# A minibinder on the strand edge of a Nudix hydrolase domain

The starting design is a 92-residue minibinder whose fourth strand pairs with a strand of its target, a Nudix hydrolase domain-containing protein. Every structure and binding outcome here comes from computation, not experiment.

Target: MVLDQDGSVFLLRSDNVEVGVHWTSPGGGIEPGESPVDGARRELWEETGWTDLVPGPLLCTWEHDFTWHGIPVRQHEHIFLTVGPRRGPLGDVSDVHATDGILGWRWWTAADLADERADAVWPPQLPALLAGVRAKGWPGDGSPGSLPPVEPVDLGYVPNGTGNSTDAARSTAAGQAREGTDV

Starting binder: MKLIVNISPQGNTNPEEITIETDSLEDEEELAELILEEYKEVREENPGSIIIIVFPVENDDGIIDMGYILKISPDESDEEVKEKIKEILEEI

Predicted complex (target, then binder):
Amino acid sequence: MVLDQDGSVFLLRSDNVEVGVHWTSPGGGIEPGESPVDGARRELWEETGWTDLVPGPLLCTWEHDFTWHGIPVRQHEHIFLTVGPRRGPLGDVSDVHATDGILGWRWWTAADLADERADAVWPPQLPALLAGVRAKGWPGDGSPGSLPPVEPVDLGYVPNGTGNSTDAARSTAAGQAREGTDV
Amino acid sequence: MKLIVNISPQGNTNPEEITIETDSLEDEEELAELILEEYKEVREENPGSIIIIVFPVENDDGIIDMGYILKISPDESDEEVKEKIKEILEEI
């Protein structure tokens, strides 16, 4: 997860018919023989084209379920924290996740993350976690060597709303399980 | 006004950058047609590839702080692609 000098966070937009529009940190699954930090570095490059950033401390771990092309998937994610310049992804975004809708990217301010009318952010605890690291001094002066330590948080399983992908989508995507949402 | 769009097949390190000068984004049908024609040229050169279209968005300070990405499979019709382009232009 990349913060700029103002403490804004870089998030990727997905639009899934089961969940709707939601925003996540760059990331994905760990490949065989790959450490969590090496996976985070590879996924950051694959999803943004940025080659100059190195993952910092672990911020959190979490698991979630979703249906991808009719196949149920459980993903365990490690979110690492780093600082980088405010910029867009490079034009060769070779490993952008498949979606039913429009993909995108945005730098989210603290005010954007606090807006109750904003699109869903995943994991939903992310605004509180970022507020915590900002309160301790992140992003600092932009130097990686002077950044405050981070105590990682295991969020565990984060339901999309229920015990299966459809129920989870209903509960998580809107924060209100039933608002016009079963399809 | 200046709209910048990058079009490339997936995995290509040399995207085609398209600069479109227009009086406003309010003529979305005309803008979508211009972008579609450039997409069709890239598709013709890459008939079996996934094609990626990137729409960077500048804020009032001239800083690019958001953008949209289309990932287009080789089986999508030109009409479907045009409608997706128009949907993005409405967001801009």
């Amino acid at each position: 997860m990349v913060l700029d000098q103002d403490g804004s966070v870089f998030l990727l937009r997905s639009d899934n018919v089961e969940v709707g529009v939601h925003w996540t940190s760059p990331g994905g699954g760990i490949e065989p023989g790959e450490s969590p930090v090496d996976g985070a570095r590879r996924e950051l490059w694959e999803e943004t084209g940025w080659t100059d950033l190195v993952p910092g401390p672990l911020l959190c771990t979490w698991e979630h379920d979703f249906t991808w092309h009719g196949i149920p998937v459980r993903q365990h994610e490690h979110i690492f924290l780093t600082v980088g310049p405010r910029r867009g992804p490079l034009g060769d975004v070779s490993d952008v996740h498949a979606t039913d809708g429009i993909l995108g990217w945005r730098w989210w301010t603290a005010a954007d993350l606090a807006d109750e009318r904003a699109d869903a952010v995943w994991p939903p605890q992310l605004p509180a976690l970022l507020a915590g690291v900002r309160a301790k001094g992140w992003p600092g002066d932009g130097s990686p060597g002077s950044l405050p330590p981070v105590e990682p948080v295991d969020l565990g399983y984060v339901p999309n709303g229920t015990g299966n992908s459809t129920d989870a989508a209903r509960s998580t995507a809107a924060g209100q399980a039933r608002e016009g949402t079963d399809v | 006004m200046k709209l910048i769009v990058n079009i490339s097949p997936q995995g290509n390190t040399n995207p085609e950058e398209i600069t479109i000068e227009t009086d406003s984004l309010e003529d979305e049908e005309e803008l979508a047609e211009l972008i579609l024609e450039e997409y069709k040229e890239v598709r013709e050169e890459n008939p079996g590839s996934i094609i990626i279209i990137v729409f960077p968005v500048e804020n009032d300070d001239g800083i690019i702080d958001m953008g949209y990405i289309l990932k287009i499979s080789p089986d999508e019709s030109d009409e479907e692609v045009k409608e997706k382009i128009k949907e993005i232009l409405e967001e801009i």

Binder D65, G67 and I69 make backbone hydrogen bonds with target W107, W105 and L103, respectively. Nearby, binder Q10 and K71 reach the target's short helix around S94. Each substitution below is made in the binder, on the best design so far, called the current lead.

## The paired strand and neighbouring loops

The first variant combines Y68F and I69E. Y68 rests against target I102, and I69 against target L103 and W105. This binder is predicted to fall far short of the starting design. It finds no reliable pose, plausibly because glutamate puts a charge against hydrophobic side chains, though neither substitution is tested alone.

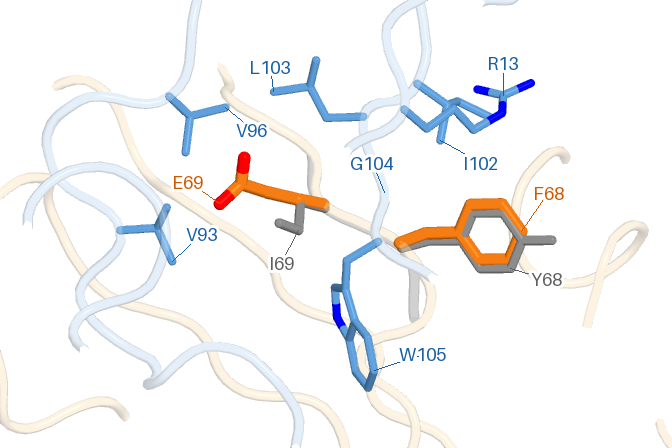
I69E and Y68F, laid onto the earlier pose near target I102, L103 and W105, with old side chains gray, new ones orange and target residues blue. Only one of the repeated predictions is pictured each time, with dashes for its possible hydrogen bonds; the description keeps to bonds found in a majority of the models.

Now consider P9V and I64P. P9 has no lasting target contact, while loop residue I64 leans on target W105. The pair helps predicted binding and becomes the current lead. The pose shifts: the P64 backbone hydrogen-bonds to target W105, and binder Q10, G11 and I52 gain contacts with target T99, D95 and S94, respectively. Proline may stiffen the approach to the strand, although V9, still out of contact, could also contribute.

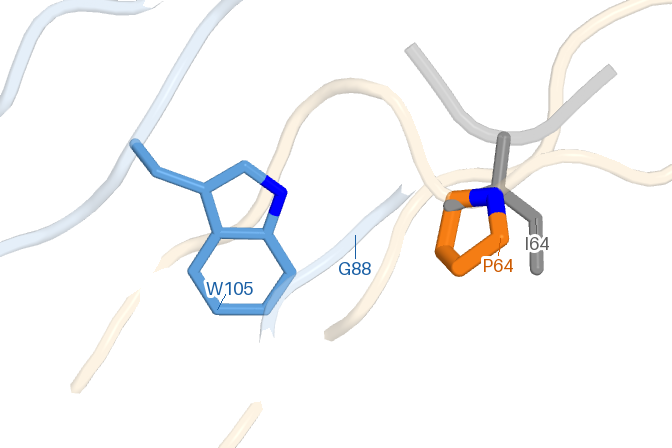
I64P beside target G88 and W105.

G11L, N59A and D65P come next. The G11 backbone bonds to target D95, N59 grazes target R86, and D65 adds a salt bridge with R86 to its strand pairing. Together they may make binding far weaker, as no dependable pose emerges. Proline has neither a backbone NH nor a charge, making D65P a reasonable suspect.

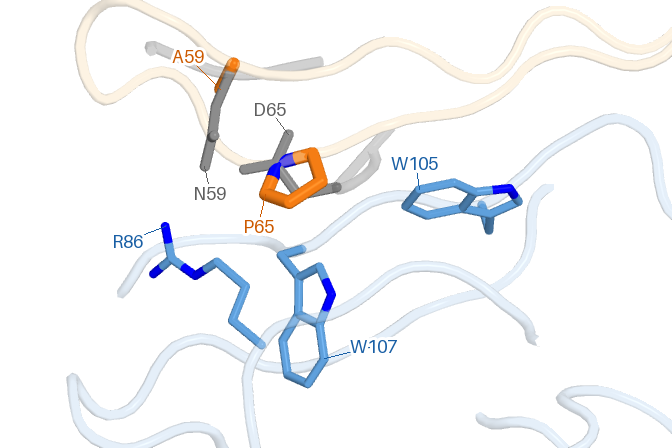
D65P and N59A near target R86, W105 and W107.

N12T, G67D and E91H replace a residue brushing target D92, the glycine paired with target W105, and a salt-bridge partner of target R13. With these in place, the target is predicted to be engaged much less well. The binder has no convincing pose; aspartate may sit badly against the tryptophan ring, and the salt bridge may be missed.

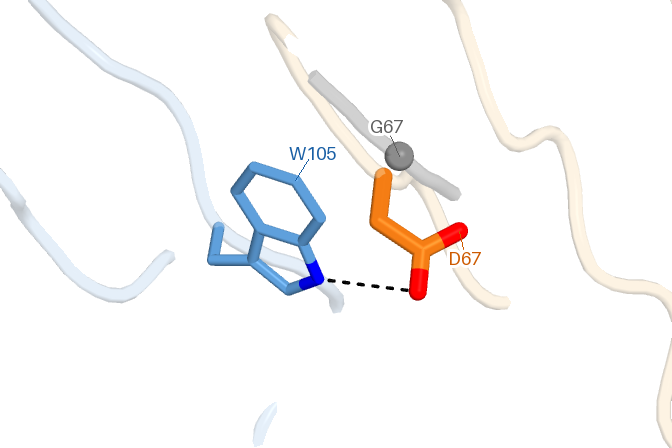
G67D beside target W105.

In the E17R and G67S variant, E17 is outside the interface and G67 meets target W105 through backbone alone. This is a stronger predicted binder and takes over as the current lead. S67 keeps the pairing and also presses against W105, suggesting room for a small side chain. R17 makes no steady contact, but its share is not isolated.

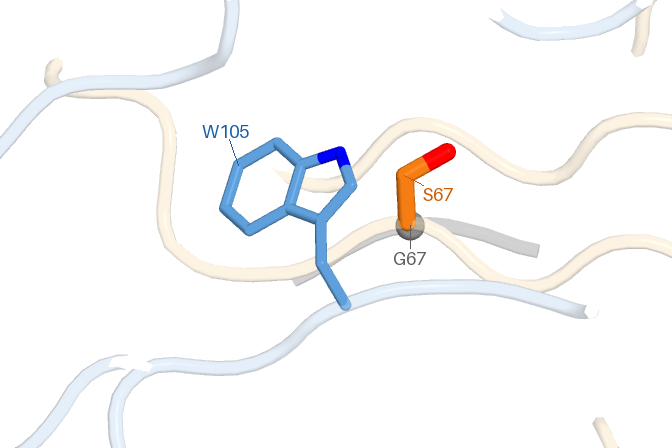
G67S beside target W105.

S67T and I69V alter that serine and the isoleucine touching target S94, L103 and G104. Modelled with the target, this variant appears far weaker. T67 adds a hydrogen bond to W105, but V69 retains only L103, and binder I52 loses target D95. Valine may be too short to fill the space.

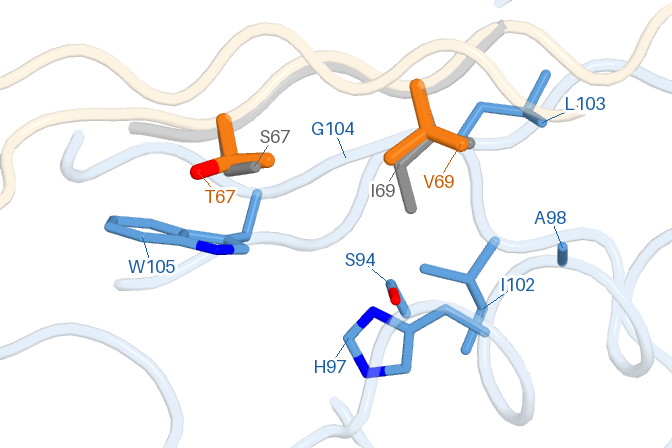
I69V and S67T near target S94, L103, G104 and W105.

The next variant carries Q10A, Y68F and I69L. Q10 hydrogen-bonds to target T99; Y68 now lies against target R13 and W23 and bonds to R106; I69 touches target S94, L103 and G104. This binder is predicted to outperform the current lead, and replaces it. A10 only skims target D95, F68 keeps R13 and W23, and L69 trades G104 for target A98. Better hydrophobic fit may outweigh the lost hydrogen bonds. The gain also points toward I69E as the trouble in the first variant, albeit in a different background.

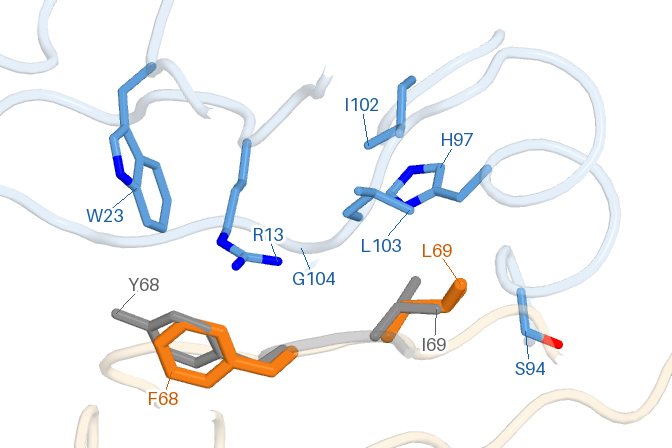
I69L and Y68F among target R13, W23, S94 and L103.

Take G11N, D65M and F68Q, which alter the contacts with target D95, with R86 and W107, and with R13 and W23, respectively. They sharply hurt predicted binding. N11 and M65 preserve their backbone bonds, but the R86 salt bridge disappears, and Q68 exchanges ring packing for a hydrogen bond to R13. Losing the aromatic surface is one likely cost.

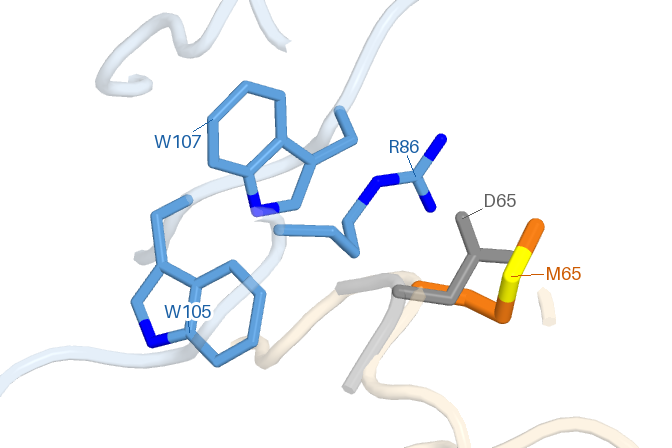
D65M near target R86, W105 and W107.

## Loops away from the target

P15G and D23L change loop residues with no steady target contact. They may nevertheless leave the binder much weaker. Neither new residue engages the target, so contacts do not explain the result.

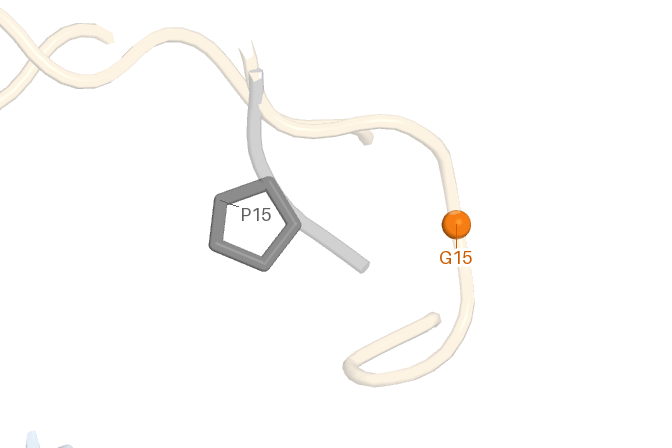
P15G, with the old binder laid onto the new pose and no target residue close enough to draw.

## The sheet facing the target's helix and strand

V54L and I72V replace a valine grazing target S94 and an isoleucine outside the interface. With both in place, modelled engagement is far poorer. Neither holds a target contact, and binder E91 approaches the like-charged target D119. Disturbed packing within the binder is possible, but the cause is unclear.

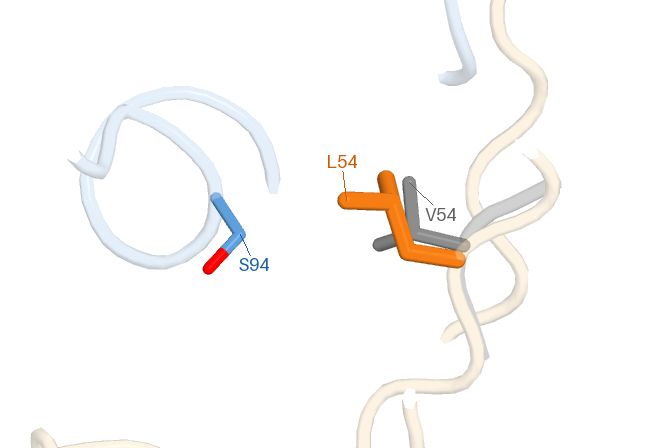
V54L near target S94.

S8A, V54A and L69R change a noncontacting serine, that same valine, and the leucine nestled among target S94, A98 and L103. The variant is a much weaker predicted binder. A8 and A54 make no steady contact, R69 keeps only L103, and binder G11, I52 and K71 lose contacts with the target's helix. As with glutamate, a charge seems ill suited to position 69.

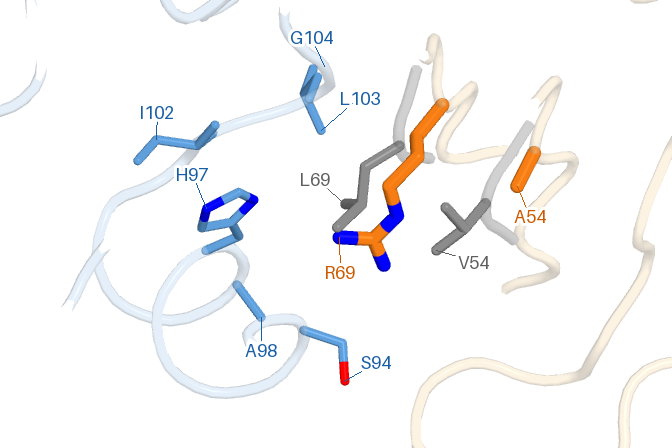
L69R and V54A near target S94, A98 and L103.

I52V and F68W alter the residues lying against target S94 and A98 and against target R13 and W23. In the modelled complex, this variant looks far weaker. V52 scarcely reaches its partners and W68 loses W23, suggesting that one is too small and the other too bulky.

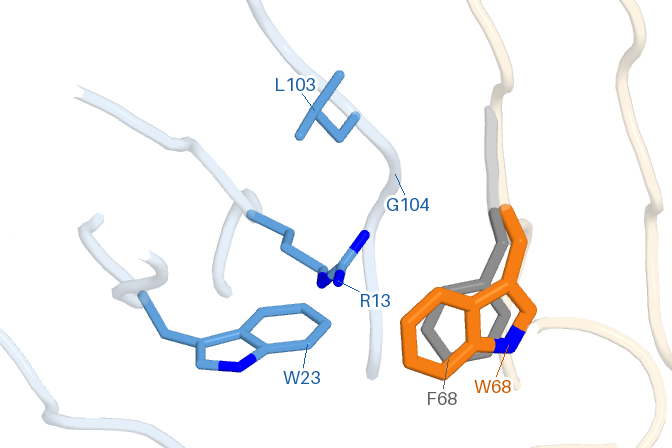
F68W near target R13 and W23.

D65G, F68Y and I88T follow. D65 holds target R86 and W107, F68 meets target R13 and W23, and I88 brushes R13. This binder is predicted to underperform the current lead by a wide margin. The pose moves, Y68 loses its partners, and G65 and T88 merely graze target R74 and P32. Flexible glycine may loosen the strand pairing.

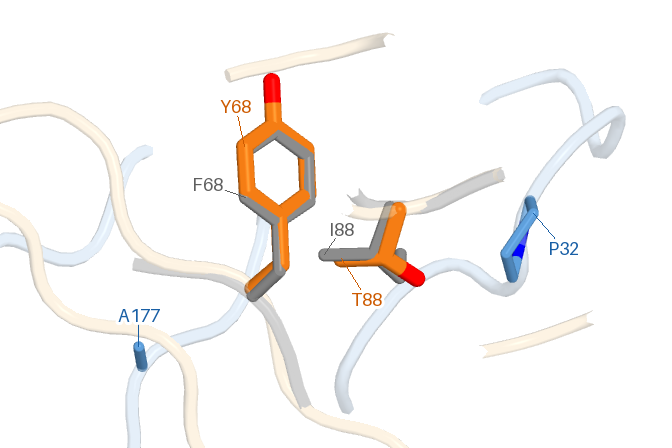
F68Y and I88T, with the old binder laid onto the new pose, near target P32 and A177.

Consider I52T and K71N. I52 sits against target S94 and A98, while K71 lies along A98 and bonds to its backbone. The pair greatly hurts predicted binding. T52 loses contact, N71 hardly reaches A98, and binder G11 releases target D95. Shorter side chains probably leave the helix poorly supported.

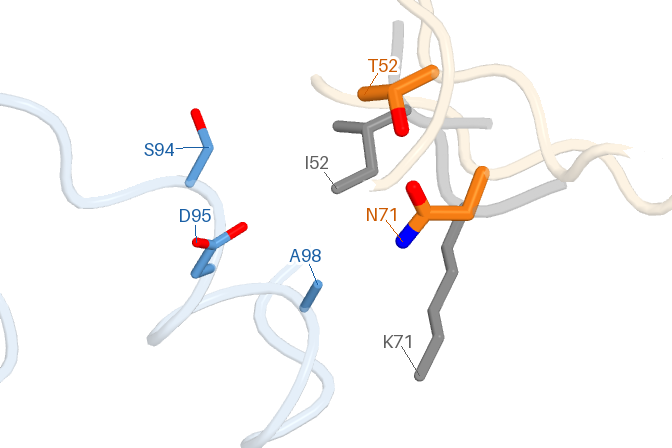
I52T and K71N near target S94, D95 and A98.

## The ends of the paired strand

N59R and D65E replace a currently noncontacting loop residue and the salt-bridge partner of target R86. They may leave binding about as strong as before, and the current lead stays. E65 keeps the W107 backbone pairing without the salt bridge, while R59 nears the like-charged R86. The bridge therefore appears dispensable in this combination.

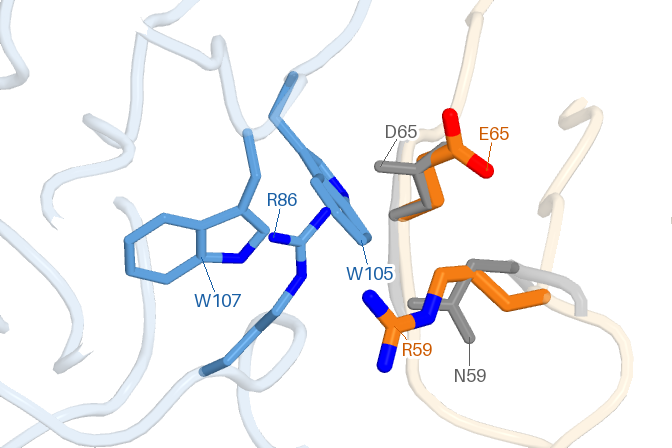
D65E and N59R near target R86, W105 and W107.

G11S, F68Y and K71Q change the contacts with target D95, with R13 and W23, and with A98, respectively. With them, the target is predicted to be engaged far less well. S11 keeps its backbone bond and Y68 keeps its packing while adding a hydrogen bond to target R106. Q71 loses the A98 bond, a plausible cost, though the other substitutions may contribute.

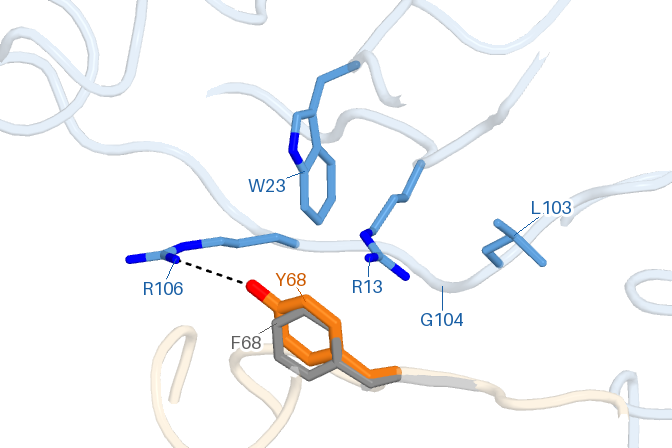
F68Y among target R13, W23 and R106.

## What this target wants

The best design carries P9V, Q10A, E17R, I64P, G67S, Y68F and I69L. It is predicted to bind far better than the start, with a confidently modelled interface.

Final binder: MKLIVNISVAGNTNPERITIETDSLEDEEELAELILEEYKEVREENPGSIIIIVFPVENDDGIPDMSFLLKISPDESDEEVKEKIKEILEEI

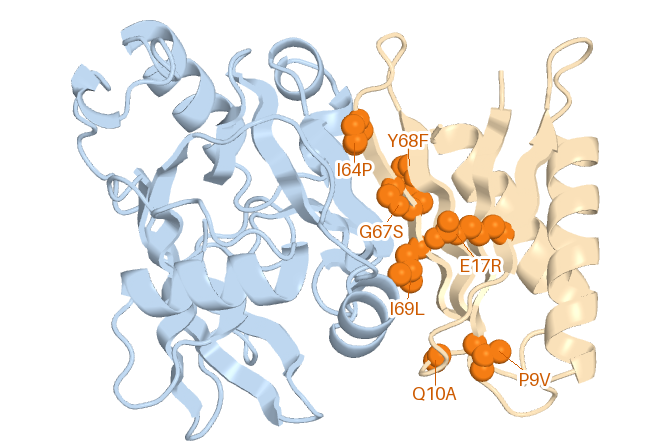
The whole final complex, with the target pale blue, the binder pale orange and side chains that differ from the start as orange spheres.

The predictions favor backbone pairing of binder positions 65, 67 and 69 with target W107, W105 and L103, preceded by proline at 64. Along that binder strand, they favor an acidic residue at 65, small serine at 67, phenylalanine at 68 against target R13 and W23, and leucine at 69. Binder G11, I52 and K71 hold the target's helix through backbone bonding, hydrophobic bulk and long reach, respectively.

Because substitutions came in groups, these preferences are inferences. The predictions argue against charge at binder 67 or 69, proline or glycine at 65, glutamine or tryptophan at 68, and shorter side chains at 52, 69 or 71. They also discourage trading snug packing for an extra hydrogen bond, or assuming that residues outside the interface are free to change.